The starting design was a 125-residue nanobody set against a xylose isomerase-like TIM barrel domain-containing protein. Its CDR3 loop ran alongside a target strand, pairing backbone to backbone, while CDR1 and CDR2 rested on a neighboring helix. All structures and outcomes here were computed, and none was checked by experiment.

Target: MDPAQFRKLCEERGISIPSTGTGFEELEKDPQAVADRAKALGAKYVMCAWIPHKKGEFNKENADRAIAAFNKGGKVLREKWDNLQISCAWPHGDETLLDYMIRNTDPNYVALQMDVMWTHFGGGNPVGLLQQYGKRWVSLHLKDFRKGAPRDMTGLTGPENDVPLGQGELDIPGILRESNKLGIKHMFIEDESDLELENLPKSIAYLRSLKY

Starting design: DVQLVESGGGLVQPGGSLRLSCAASGRTSSIIAIGWFRQAPGKAREFVVAIIGRDFILDAVSLEGRFTISRDNAKNTVYLQINSLRPEDTAVYYCASSTSSLINLDNLEAWFQYWGQGTLVTVSS

This is the structural model for those sequences.
Amino acid sequence: MDPAQFRKLCEERGISIPSTGTGFEELEKDPQAVADRAKALGAKYVMCAWIPHKKGEFNKENADRAIAAFNKGGKVLREKWDNLQISCAWPHGDETLLDYMIRNTDPNYVALQMDVMWTHFGGGNPVGLLQQYGKRWVSLHLKDFRKGAPRDMTGLTGPENDVPLGQGELDIPGILRESNKLGIKHMFIEDESDLELENLPKSIAYLRSLKY
Amino acid sequence: DVQLVESGGGLVQPGGSLRLSCAASGRTSSIIAIGWFRQAPGKAREFVVAIIGRDFILDAVSLEGRFTISRDNAKNTVYLQINSLRPEDTAVYYCASSTSSLINLDNLEAWFQYWGQGTLVTVSS
Repeated sequence: MDPAQFRKLCEERGISIPSTGTGFEELEKDPQAVADRAKALGAKYVMCAWIPHKKGEFNKENADRAIAAFNKGGKVLREKWDNLQISCAWPHGDETLLDYMIRNTDPNYVALQMDVMWTHFGGGNPVGLLQQYGKRWVSLHLKDFRKGAPRDMTGLTGPENDVPLGQGELDIPGILRESNKLGIKHMFIEDESDLELENLPKSIAYLRSLKY
Repeated sequence: DVQLVESGGGLVQPGGSLRLSCAASGRTSSIIAIGWFRQAPGKAREFVVAIIGRDFILDAVSLEGRFTISRDNAKNTVYLQINSLRPEDTAVYYCASSTSSLINLDNLEAWFQYWGQGTLVTVSS
């Protein structure tokens, strides 16, 4: 189906297409093509899920490259599509580099997506970060972390540590309550275990059981 | 790379029953969810029921249990049994599937990537 036709059908039914994806290098090199695709879908956000770096070695030079690409690309996107922003997933739990990137990206161009499990894994506090940066957050990826599993800054953990929502150590109800206060409307369950067929139903059942 | 073909629609009397079929082909081993949506004339497409994973059934609460999904894995076919048909059940019924382990909680329809062409069910008034 043609993207513009699909967009029209969704709008007629009150359904929004909140985001479309891009690779970092595509956004850096050809933001015009990214803008054209997002406009055809009527997307509000272009999601860049990964910033190039050596695994476990995200550093200031990587952040500076991303800041430049997001500010420059975001300006091009905004000039072509008035309400379009870049949504950026934080690559790991280093709060110093996260704060640096937030302060050096234009909020008119760049919004934030929180991967709650990876934030926790890297030593961050999801509820605290939601509170600290407020309306900069526009979406969440919900994932839980096995109780008592080791945490560090490597970005590497075993698939057995990716457990159904509610079976791990994250404060999922607290995260959801804070996201509601902030008006965050875009929430995703992601399961990267070897057991997603078993675990996704458990996560869905848990969320349906919650009152938040 | 998943193809879905619905069949079994038609004209039925109120109070009757109908079974829809959805034949899946292509990369069916990658399917994480498969199920049914419907669209009544002049209305938004709405979720009916799906199988997620091996055997978890997620259904729309508003449909009062009159819609039953089942699967025949040997035939790569999913069925929708509709009982006690009412005129308001008149709609195009779509089979849909997803291969994504990333579930969009604010728009369940957007999670389903592959769609059949639909089959019309008409319940005489």

Residues are numbered sequentially along each chain, not by an antibody scheme. Mutations were always made in the binder, on the best design so far, called the baseline.

Round 1 made S101A+N104S in CDR3. S101 had hydrogen-bonded to the backbone of target D191, and N104 had lain against target F188. With this pair, predicted binding came out stronger, and both were carried forward. A101 gave up the side-chain hydrogen bond but kept the backbone pairing and met target E196, while S104 still touched F188. The serine hydroxyl at 101 thus seemed dispensable, though either mutation could have supplied the gain.

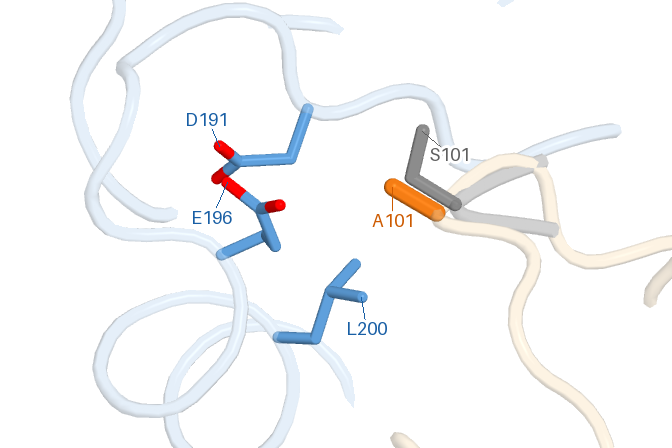
S101A near target D191, E196 and L200, with the old side chain gray, the new one orange and target residues blue. In every panel, a dashed line is a polar contact in that particular model; only those that persist from model to model count as bonds in the text.

Round 2 tried I32P+L58P. In CDR1, I32 had touched target L197; in CDR2, L58 had touched target I204 and R208. The variant was predicted to bind far less tightly than the baseline. No reliable pose emerged, perhaps because proline, which restricts the backbone and lacks an amide hydrogen, distorted one or both loops.

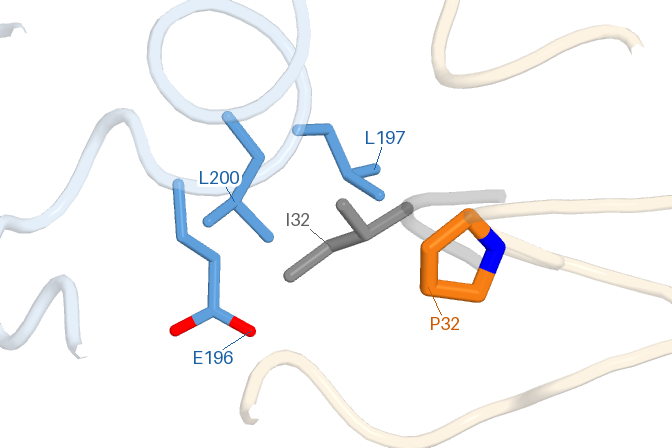
I32P near target E196, L197 and L200.

Round 3 introduced L105M+D106I. L105 had paired with the backbone of target M187 and nestled among M187, I189 and L207, while D106 had touched target K185 and hydrogen-bonded to H186. Predicted binding after these mutations was worse than the baseline's. M105 kept leucine's contacts and A101 gained packing against target D191, but I106 retained only K185. The lost H186 bond was the likelier cause.

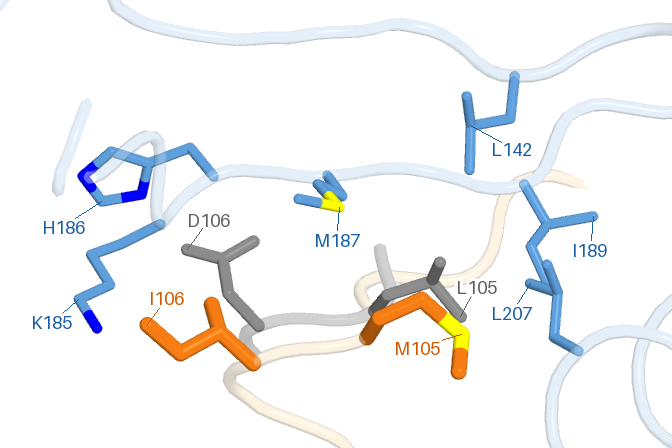
L105M+D106I near target K185, H186, M187, I189 and L207.

Round 4 tested I103W alone. I103 had paired with the backbone of target I189 and leaned on target L200 and I204. Owing to this mutation, the modelled complex weakened greatly and had no dependable pose. Tryptophan was probably too bulky for the space between strand and helix.

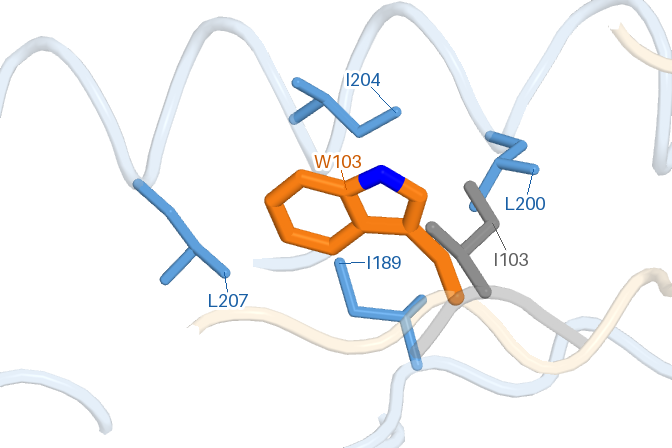
I103W near target I189, L200, I204 and L207.

Round 5 combined G53A+D106N. G53 in CDR2 had only grazed target L197 and P201, and D106 had engaged target K185 and H186. With these mutations, predicted binding came out much weaker, and the binder could not be placed with confidence. The loop may have needed glycine's flexibility, or the charge at 106 may have mattered beside the target's lysine.

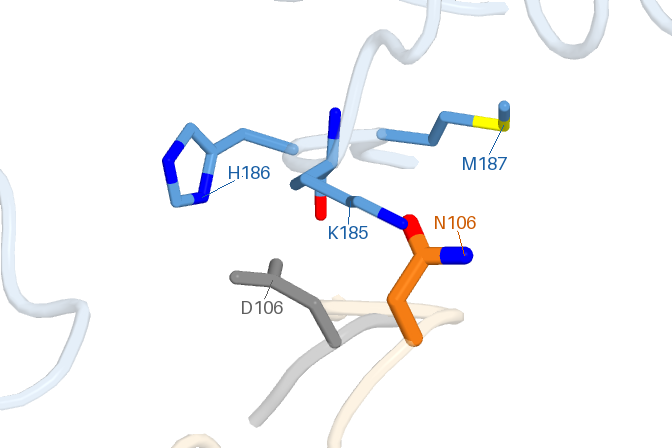
D106N near target K185, H186 and M187.

Round 6 made R54Y in CDR2, where arginine had scarcely reached target L197. This variant was predicted to bind more tightly and became the baseline. Y54 settled against L197, suggesting that an aromatic ring covered the leucine better than a flexible, charged chain. The gain came despite the loss of a salt bridge between binder D59 and target R208.

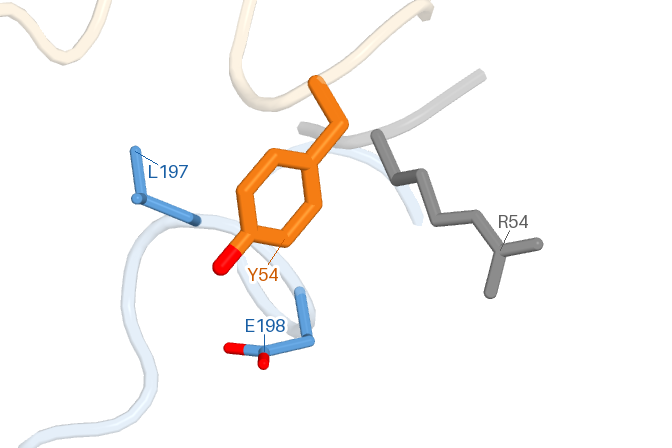
R54Y near target L197 and E198.

Round 7 tested L105S, replacing the leucine that sat among target M187, I189 and L207. Predicted binding afterward was far worse than the baseline's, with no credible pose. A small polar side chain presumably left this hydrophobic patch unfilled while being costly to bury.

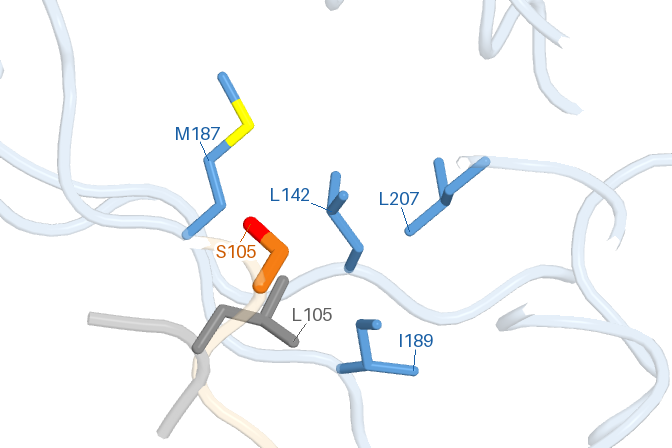
L105S near target L142, M187, I189 and L207.

Round 8 paired F56M+S104Q. F56 in CDR2 had covered target P201 and A205, and S104 had touched target F188. The modelled complex held about as well as before, so the baseline stayed. M56 met P201 and I204, and Q104 still reached F188. Both positions appeared to allow some variety.

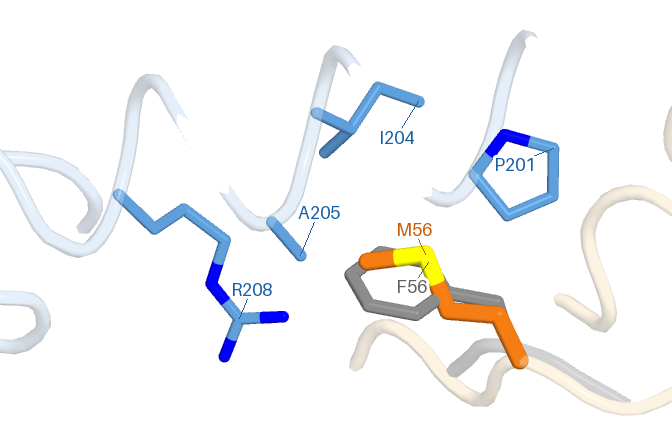
F56M near target P201, I204, A205 and R208.

Round 9 tried Y54R+D106L. Y54 had rested on target L197, and D106 on target K185 and H186. With this pair, predicted binding came out far weaker, and no trustworthy pose remained. Earlier designs had docked with R54, which cast suspicion on L106, a side chain unable to hydrogen-bond. Isoleucine there had preserved a pose, however, so that explanation was incomplete.

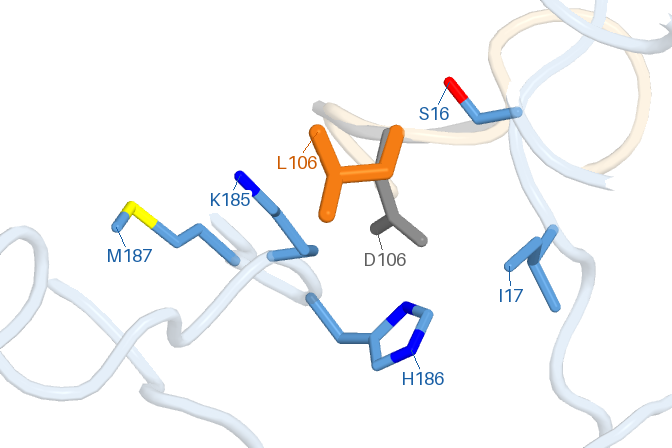
D106L, laid onto the earlier design's pose, near target K185, H186 and M187.

Round 10 introduced L105T+N107S. L105 had contacted target M187, I189 and L207, while N107 had just brushed target I15. The variant was predicted to bind much less tightly than the baseline. The pose shifted, S107 found no lasting partner, and binder D106 no longer lay against target K185. T105 added a hydrogen bond to the M187 backbone but lost L207, apparently a poor exchange in a nonpolar site.

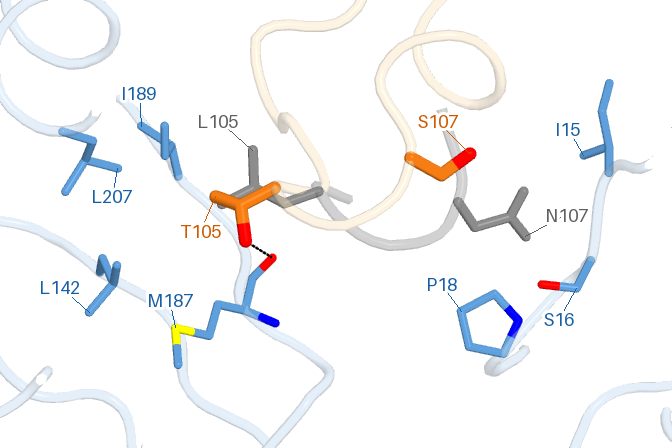
L105T+N107S near target I15, M187, I189 and L207.

Round 11 made I32V+L105A, shortening the side chains that had met target L197 and the M187, I189 and L207 patch, respectively. Predicted binding after this change was worse than the baseline's. V32 kept its contact, whereas A105 fell short of L207. That alanine fared less badly than serine or threonine suggested that polarity at 105 cost more than lost size alone.

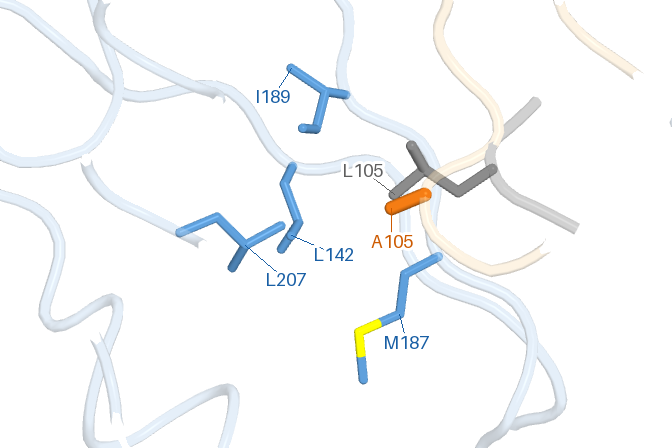
L105A near target L142, M187, I189 and L207.

Round 12 combined I52V+I103M. I52 in CDR2 had touched target P201 and I204, and I103 had touched target L200 and I204. Owing to this pair, the modelled complex strengthened greatly, and both mutations joined the baseline. M103 kept the backbone pairing and lay against I189 and I204, while V52 and binder W111 picked up L200. A smaller residue and a flexible one may have let the hydrophobic surfaces fit more closely, though neither was tested alone.

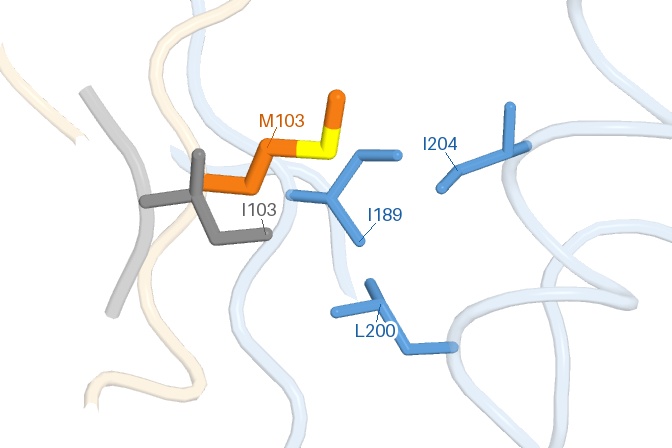
I103M near target I189, L200 and I204.

Round 13 tried Y54D+S104G, at positions that had touched target L197 and F188. With these mutations, predicted binding came out far weaker. D54 made no persistent contact, and G104 only skimmed M187 and F188. Binder V52 also lost target L200, and D106 lost a hydrogen bond to the M187 backbone. Aspartate likely suited the leucine surface poorly, and glycine may have loosened the paired strand.

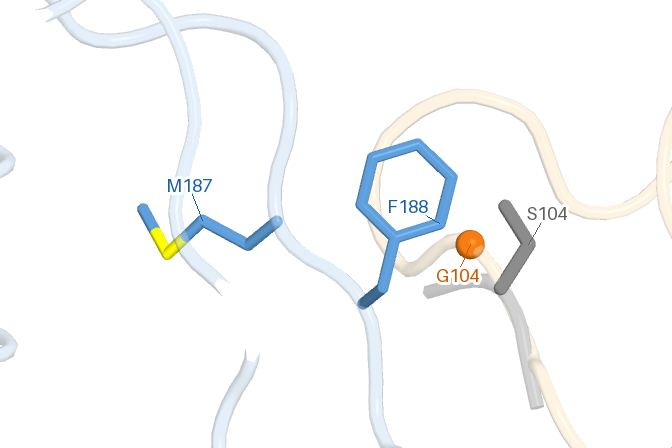
S104G near target M187 and F188.

Round 14 made Y54R+L102P. Y54 had covered target L197, and L102 had lain across target H141, F188 and E190. The variant was predicted to bind far less tightly and yielded no convincing pose. Beyond giving up tyrosine's contact, it placed proline within the strand-pairing segment, probably disrupting its shape.

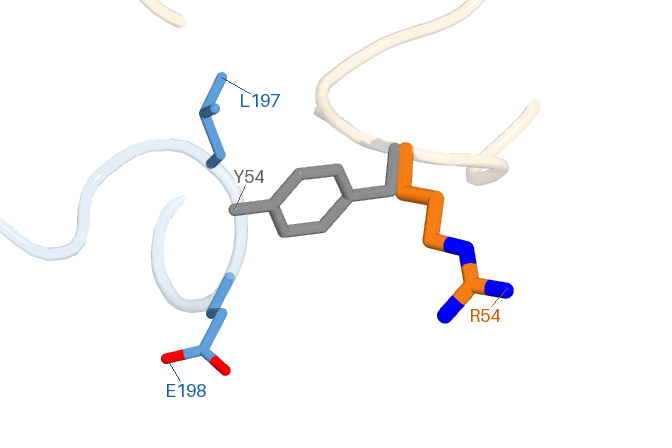
Y54R, laid onto the earlier design's pose, near target L197 and E198.

Round 15 introduced L102W+S104R, where both original residues had touched target F188 and L102 had also met H141 and E190. Predicted binding afterward was much worse than the baseline's. R104 kept F188, but W102 lost it, and binder D106 lost its bond to the target M187 backbone. Two large side chains on the same face of the strand may have crowded each other.

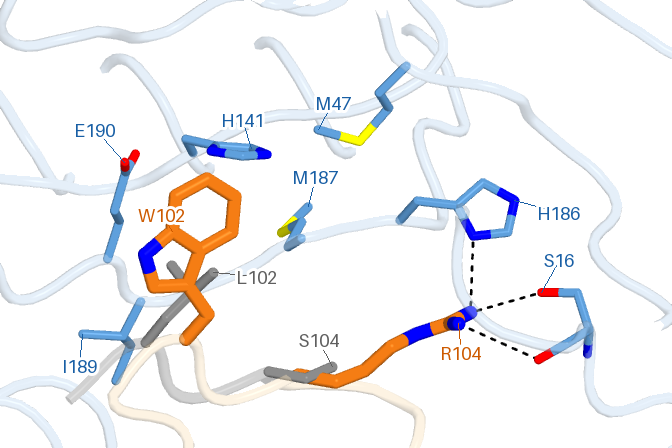
L102W+S104R near target H141, H186, M187 and E190.

The best design was therefore that of round 12, carrying I52V+R54Y+S101A+I103M+N104S. Its interface was modelled with confidence, and its predicted binding was far better than at the start.

Final design: DVQLVESGGGLVQPGGSLRLSCAASGRTSSIIAIGWFRQAPGKAREFVVAIVGYDFILDAVSLEGRFTISRDNAKNTVYLQINSLRPEDTAVYYCASSTSALMSLDNLEAWFQYWGQGTLVTVSS

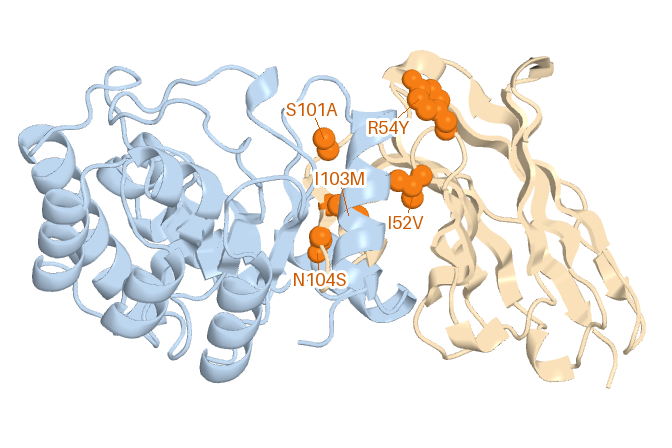
The final complex, with the target pale blue, the binder pale orange and side chains that differ from the start as orange spheres.

For this target, the predictions favored a CDR3 strand whose residues 101, 103 and 105 paired with the backbone of target D191, I189 and M187. Its side chains did best as alanine at 101, methionine at 103 and leucine at 105, a nonpolar residue long enough to reach target L207. Leucine at 102 and a modest polar residue at 104 suited target F188, and aspartate at 106 suited target K185 and H186. On the helix, the predictions favored hydrophobic cover from binder I32, V52, Y54, F56 and W111, with tyrosine against target L197. They disfavored tryptophan at 103, small or polar residues at 105 and charge at 54. On evidence from paired mutations only, they also disfavored prolines in the contacting segments, replacing D106, glycine at 104 and added bulk at both 102 and 104.